# Redesigning a minibinder against UPF0102 protein F2700_09970

The target is UPF0102 protein F2700_09970 from Actinomycetota.

Target sequence: MGRANQVRGAYGEGLVAEWYEARGYTVLDRNWRHGRMGEIDLVVEREPGWVVFCEVKTRSTAAFGHPWEAIGPDKLLRMRRLALAWMADHGRSRDRVRIDAAAVLGGAIEVLHGI

Starting binder sequence: MSEEKRRRLRRAEAFAARVFRWMAEMQQRLAEENGEGEPYLGQIIRTDAEGDEYVFQAEIRPLR

Predicted starting complex, target first:
């Protein structure tokens, strides 16, 4: 029932969280759900006045395409809406939002800043 | 630069090229579909399996 995919997703999110922490970020939240709008994989911060929201994708193989190629305009807009909801819910509406995307593949991590 | 390091750099460059293409295609779609698509500085940070970090930057802008 998709258990291997759930375990792979959680493992990948942990690796990305560690990746951010190694670079001085603090993890503020993980897997934050906002009704039917969706879920934010990872929320981190480092620079004052910025909150970073990261979508994490993992792949078991590199046969076709990159994991973030599934992020289209509608998904990006939804990610932005989720980020704003998190900011309001946590009293951070005066701060700026950055959206990141991270891919974990074959032991490598790629992070796209400010998409 | 050693041969091994050069090979890893080429691999990182290949990943970055595909990501930049995706970013450019996304920006083009935003411009065409939403009237948006403002230029931005795209940044890709890759940490390979050996722990080496590569940073690639490019200005991403729609063609029209």

Every structure and binding outcome here comes from prediction, and none has been measured.

## 1. F15M, L30I and I44Y

Problem: The starting binder is the first template. What happens with F15M and L30I in its helix and I44Y in its first strand?

Solution: Predicted affinity increases greatly, and this variant becomes the template. Binder I44 only grazes target V111, whereas Y44 lies against target W68 and E110 and hydrogen-bonds to E110. Binder position 15 trades target E110 for H66, and position 30 stays at the fringe. Elsewhere, binder R18 gains a salt bridge to target E69. Tyrosine's ring and hydroxyl seem suited to an aromatic and acidic patch, but the three replacements share the credit.

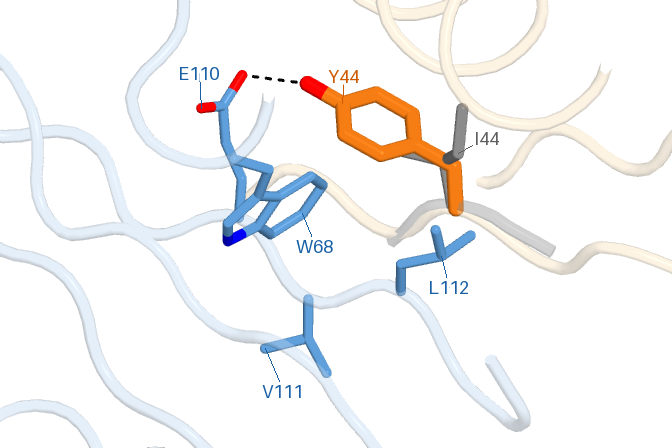
I44Y near target W68, E110, V111 and L112, with the old side chain gray, the new one orange and target residues blue. Here and below, any dashes link polar atoms that lie close in one sampled model; the text counts only contacts that most of the models share.

## 2. M15F, V19A and I30L

Problem: How do the helix replacements M15F, V19A and I30L fare together?

Solution: Predicted affinity is about unchanged, so the template stays. Binder F15 adds contact with target E110, while A19 gives up target H66 but keeps W68 and L112. Binder L30 makes only glancing contact. The replacements may each matter little, or may cancel out.

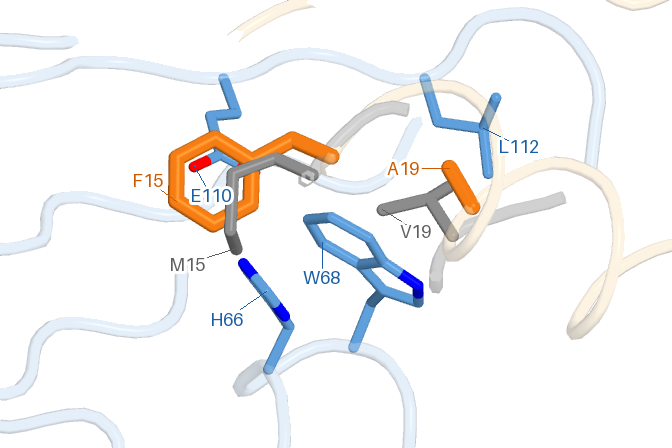
V19A and M15F beside target H66, W68, E110 and L112.

## 3. M26E and Y44I

Problem: What follows from M26E in the helix with Y44I in the first strand?

Solution: The variant is far inferior by the score and is dropped. In the template, M26 rests against target I71, G72 and L76, and Y44 against target W68 and E110. The variant cannot be placed reliably, so its contacts are unknown. Adding charge at a nonpolar patch and removing the ring could both contribute.

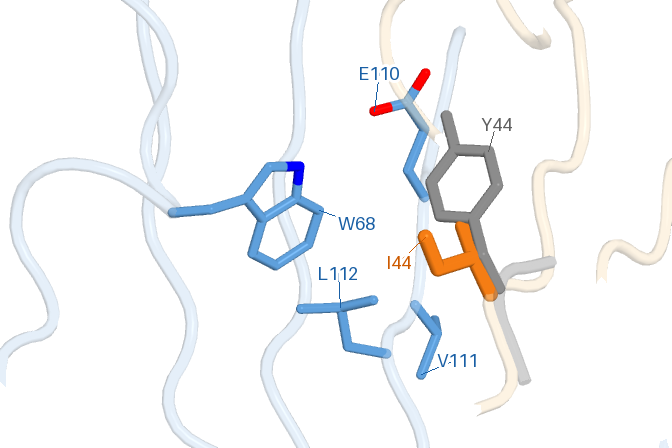
Y44I with target W68, E110, V111 and L112.

## 4. K5R

Problem: Does K5R, early in the helix, make a difference?

Solution: The variant is roughly level by the score, and the template stands. Neither side chain holds a lasting contact with the target, and both are positively charged.

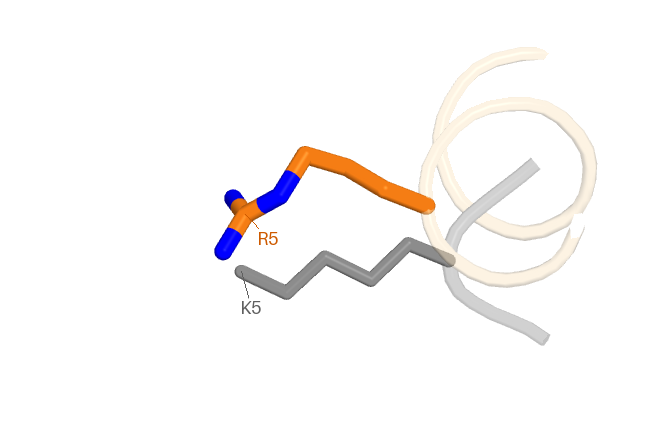
K5R, with no target residue near enough to draw.

## 5. V19A

Problem: What does the helix replacement V19A do alone?

Solution: The variant is expected to be a stronger binder and becomes the template. Alanine loses target H66 but still meets W68 and L112. Binder I30 now settles against target L76, and binder Q43 regains a hydrogen bond to target H113, although two hydrogen bonds elsewhere disappear. A smaller side chain may let the helix sit more comfortably.

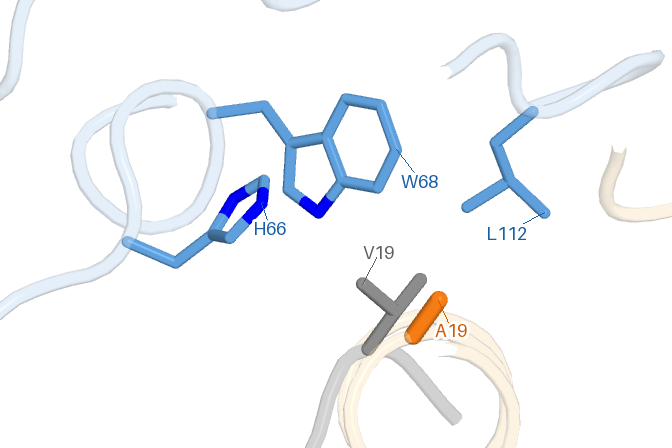
V19A beside target H66, W68 and L112.

## 6. M26R and E53K

Problem: How does the binder respond to M26R in the helix and E53K in the second strand?

Solution: Predicted affinity decreases sharply, and neither is kept. Binder R26 retains target L76 and reaches I115, but leaves G72 and P73. The salt bridge from binder E53 to target R23 gives way to two neighbouring positive charges. Repulsion and disturbed packing are both plausible causes.

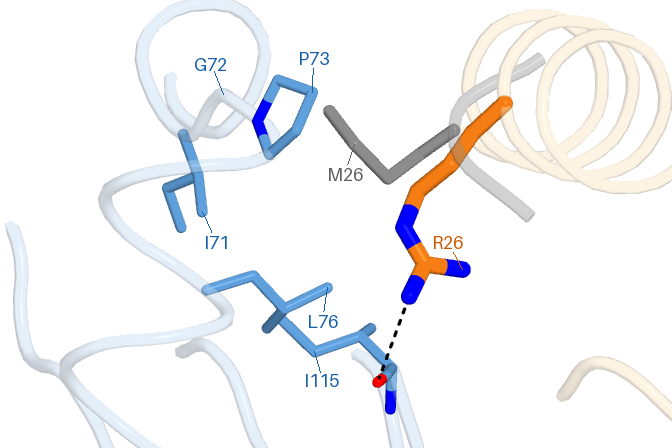
M26R among target I71, G72, P73, L76 and I115.

## 7. A19E and M26L

Problem: What comes of pairing A19E and M26L in the helix?

Solution: A weaker binder is expected, so the template stays. Binder L26 covers target G72, P73 and L76, as methionine does. Binder E19 adds a hydrogen bond to target H66, but binder R18 loses its salt bridge to target E69, and binder Y44 leaves target W68. Suspicion falls on the glutamate, though it is not tested alone.

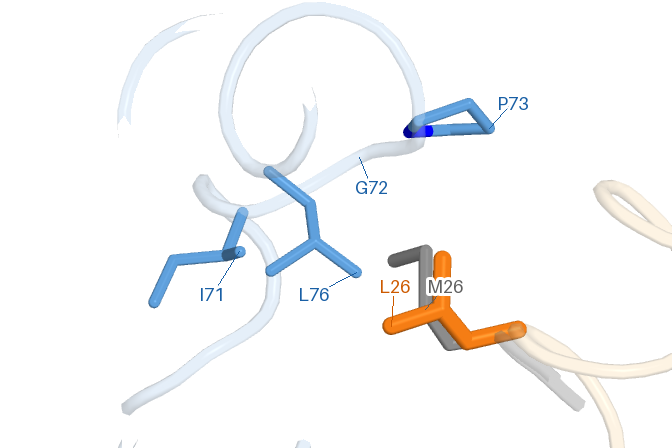
M26L among target I71, G72, P73 and L76.

## 8. M15F, E25R and Y44I

Problem: What if the helix takes M15F and E25R while the first strand takes Y44I?

Solution: Predicted affinity holds about steady, and the template is retained. Binder I44 meets target L112 in place of W68 and E110, while binder F15 spreads across target H66, W68, E110 and L112. Binder R25 merely brushes target E69. The phenylalanine may compensate by covering the surface that tyrosine vacates.

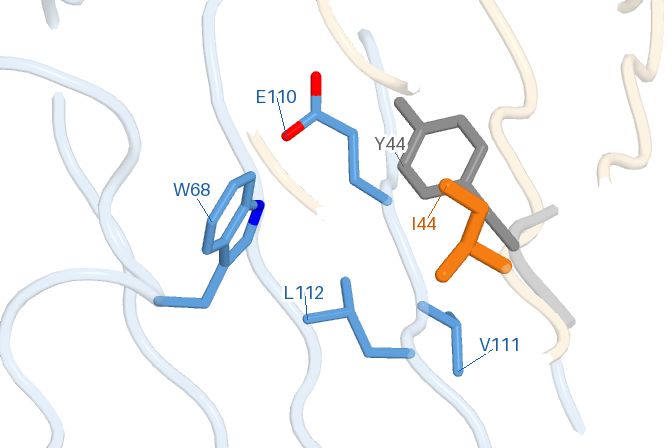
Y44I near target W68, E110, V111 and L112.

## 9. M26E

Problem: How does the helix replacement M26E fare by itself?

Solution: It is inferior by the score and is discarded. Binder M26 fits against target G72, P73 and L76, whereas glutamate only skims the last two. Binder I30 also loses target L76. This patch appears to prefer a nonpolar side chain.

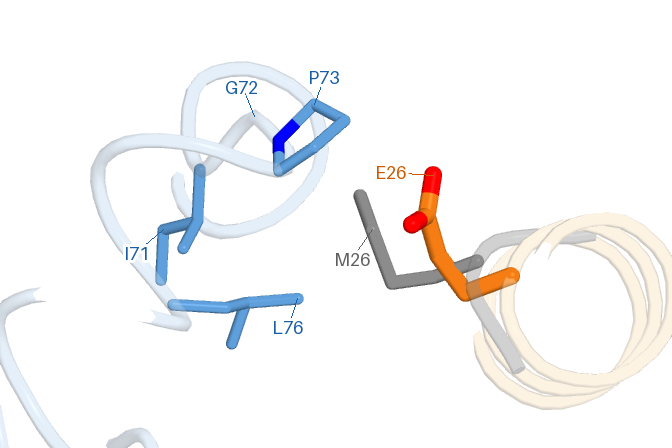
M26E beside target I71, G72, P73 and L76.

## 10. K5R, M15F and I30L

Problem: What is the combined effect of K5R, M15F and I30L along the helix?

Solution: Predicted affinity decreases, leaving the template in place. Binder R5 stays clear of the target and F15 lies more fully against target H66 and E110, but L30 loses isoleucine's contact with target L76. That loss may be responsible, although no variant isolates it.

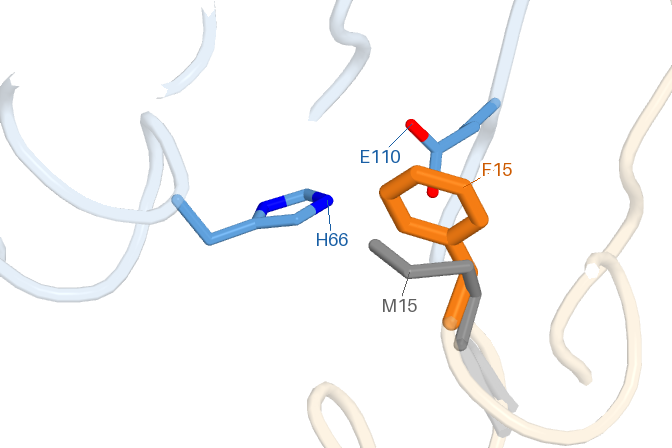
M15F beside target H66 and E110.

## 11. R29M, Y44R and R46W

Problem: What happens with R29M in the helix plus Y44R and R46W in the first strand?

Solution: This variant is expected to be a much weaker binder and is set aside. The binder shifts: its W46 occupies target W68, E110 and L112, without arginine's salt bridge, while its R44 turns to target G114. Binder M29 keeps target P73. Binder I45 replaces Q43 as the backbone partner of target H113, suggesting that the strand slips into a poorer alignment.

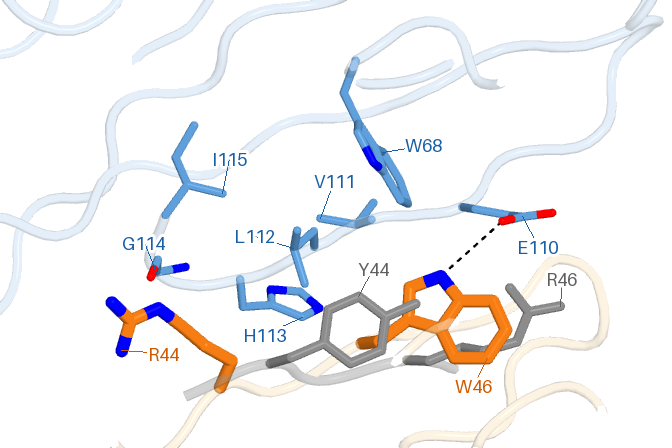
Y44R and R46W with target W68 and E110 through I115, the old binder laid onto the new pose.

## 12. Y44D

Problem: What does Y44D do in the first strand?

Solution: Predicted affinity decreases steeply, so tyrosine stays. No dependable binding arrangement emerges. Aspartate has no ring to lay against target W68 and would probably be repelled by target E110.

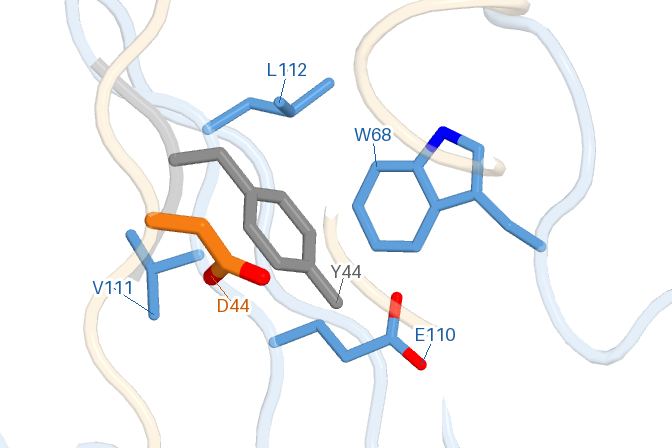
Y44D with target W68, E110, V111 and L112.

## 13. A19D

Problem: How does the helix take to A19D?

Solution: The variant is inferior by the score, and alanine remains. Binder D19 hydrogen-bonds to target H66 and W68 but sits near the negative charge of target E110. As in the A19E variant, binder R18 loses its salt bridge and binder Y44 leaves target W68. The new hydrogen bonds apparently do not repay the disruption.

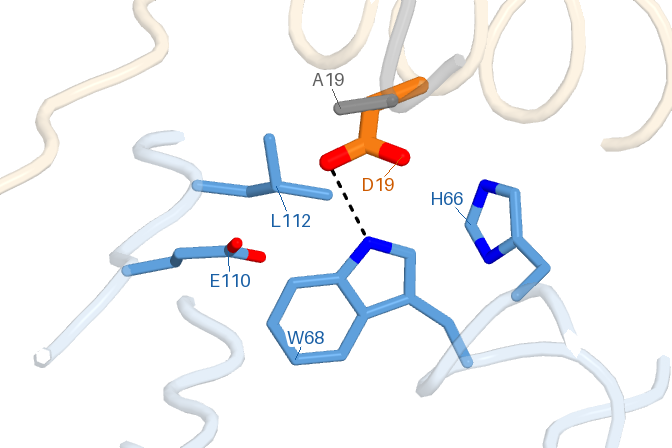
A19D among target H66, W68, E110 and L112.

## 14. Y44R

Problem: What results from the strand replacement Y44R alone?

Solution: A far weaker binder is expected, and the template is unchanged. Arginine could in principle pair with target E110, yet the prediction finds no trustworthy placement. Opposite charge seems a poor substitute for tyrosine's fit against target W68 and E110.

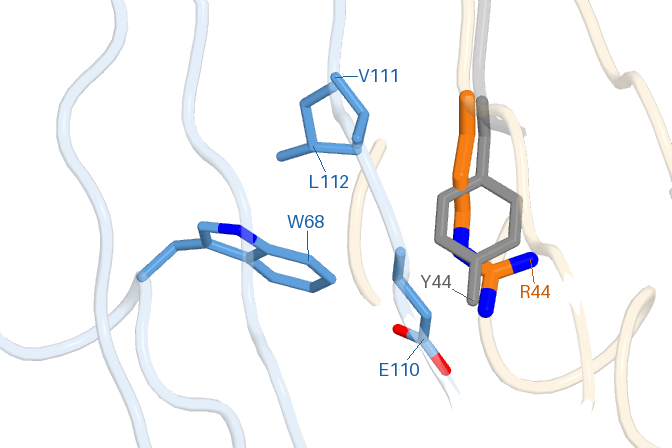
Y44R with target W68, E110, V111 and L112.

## 15. F20Y

Problem: What does F20Y, which adds one hydroxyl to the helix, change?

Solution: Predicted affinity decreases, so phenylalanine is kept. Binder F20 leans on target L112, while Y20 has no persistent target contact. The hydroxyl may be hard to accommodate in nonpolar surroundings.

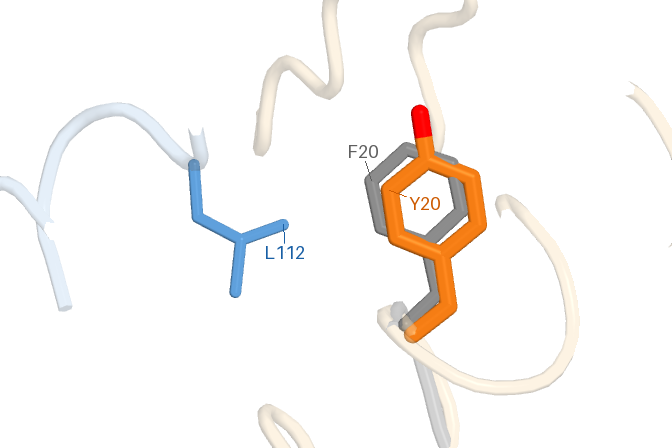
F20Y beside target L112.

## 16. Q43F and A49Y

Problem: How do Q43F in the first strand and A49Y in the following loop fare?

Solution: By the score the variant is far inferior, and it is dropped. In the template, Q43 hydrogen-bonds to target H113 and A49 nestles against target G107. The bulky rings may crowd these sites, but the variant's placement is too uncertain for contacts to explain the result.

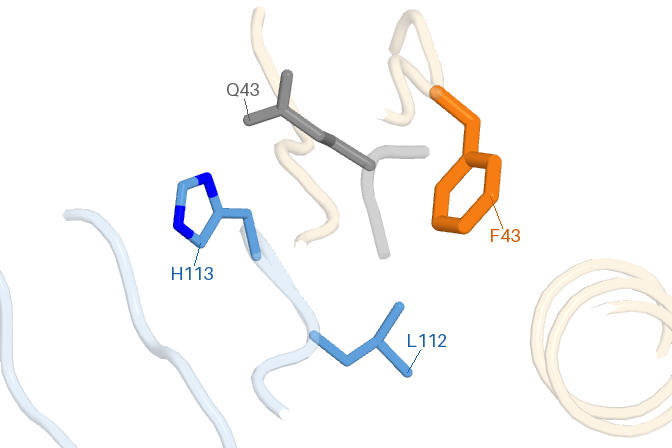
Q43F near target L112 and H113, the variant laid onto the earlier design's pose.

## 17. M15F and R46Y

Problem: What follows from M15F in the helix with R46Y in the first strand?

Solution: Predicted affinity decreases greatly, and the template holds. The complex cannot be modelled with confidence. Tyrosine cannot reproduce the salt bridge from binder R46 to target E110. Since M15F also appears in roughly neutral variants, R46Y is the likelier cause.

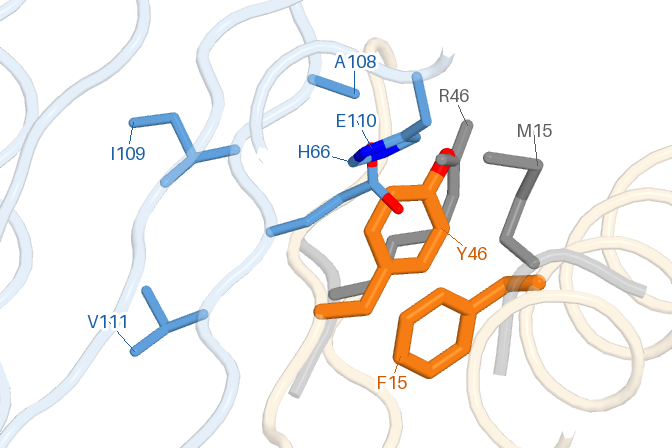
R46Y and M15F near target H66 and A108 through V111, the variant laid onto the earlier design's pose.

## 18. I30Q and Q43G

Problem: What comes of I30Q in the helix with Q43G in the first strand?

Solution: The variant is superior by the score and becomes the template. Binder Q30 exchanges nonpolar contact with target L76 for a hydrogen bond to the backbone of target P73. Binder G43 gives up side-chain contacts with target H113 but keeps the backbone hydrogen bond, which suggests that the backbone matters most here. Neither replacement can be credited alone.

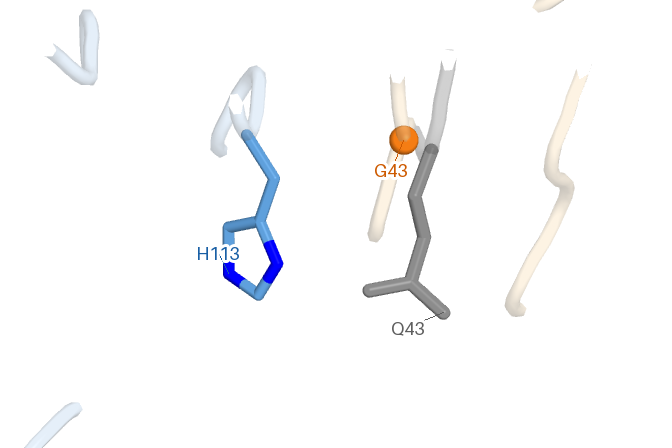
Q43G beside target H113.

## 19. I45T and R46Y

Problem: What do the neighbouring strand replacements I45T and R46Y do?

Solution: The variant is expected to be a much weaker binder and is not kept. The binder shifts, and its T45 pairs with the backbone of target H113 instead of V111, losing isoleucine's contact with target W19. Binder Y46 meets target W68 and hydrogen-bonds to E110, but the salt bridge is gone. Binder W22 and M23 also lose contacts. As in variant 11, a ring at position 46 may draw the strand out of alignment.

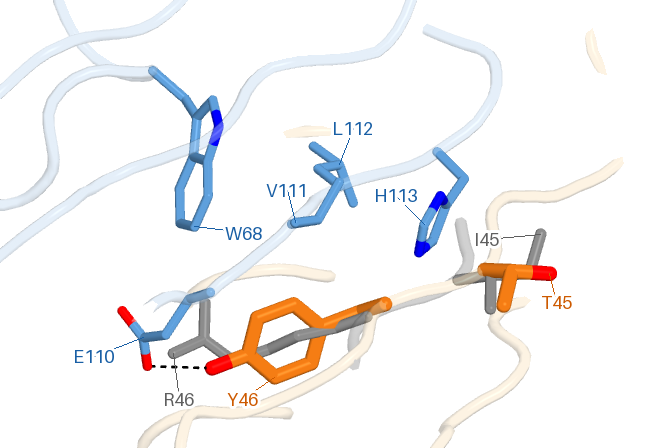
I45T and R46Y with target W68 and E110 through H113, the old binder laid onto the new pose.

## What the predictions favor

The best design is variant 18, which carries F15M, V19A, L30Q, Q43G and I44Y relative to the start. Its predicted affinity is far higher, and its interface is modelled with confidence.

Final binder sequence: MSEEKRRRLRRAEAMAARAFRWMAEMQQRQAEENGEGEPYLGGYIRTDAEGDEYVFQAEIRPLR

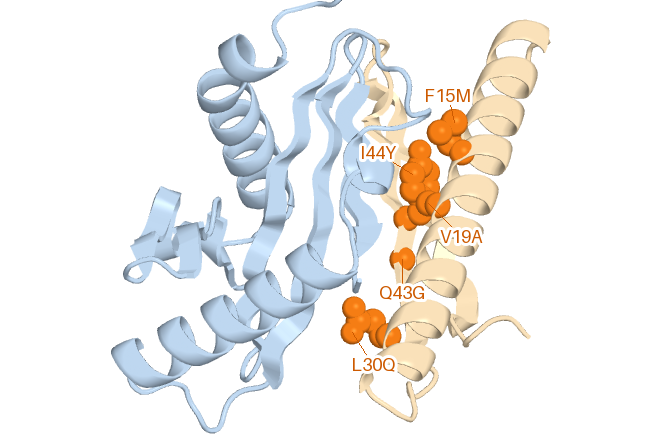
The final complex, with the target pale blue, the binder pale orange and side chains that differ from the start as orange spheres.

The predictions favor a binder strand whose positions 43, 45 and 47 pair with the backbone of target H113, V111 and I109. Glycine suffices at 43, at least alongside Q30. The preferred side chains are tyrosine at 44 for target W68 and E110, isoleucine at 45 for target W19, and arginine at 46 for target E110. Binder T47 and E53 supply polar partners for target R23.

On the binder's helix, they favor a small alanine at 19 against target W68 and L112, with nonpolar F20, W22 and M23 around it. Position 26 suits a nonpolar side chain such as methionine over target G72, P73 and L76. At the edges, binder R18 pairs with target E69, and binder Q30 hydrogen-bonds to the backbone of target P73.

The predictions disfavor acids at binder positions 19 and 26, either charge at 44, and a hydroxyl on F20. On evidence from combined replacements only, they also argue against aromatic rings at 46, bulky rings at 43 and 49, and positive charges at 26 and 53.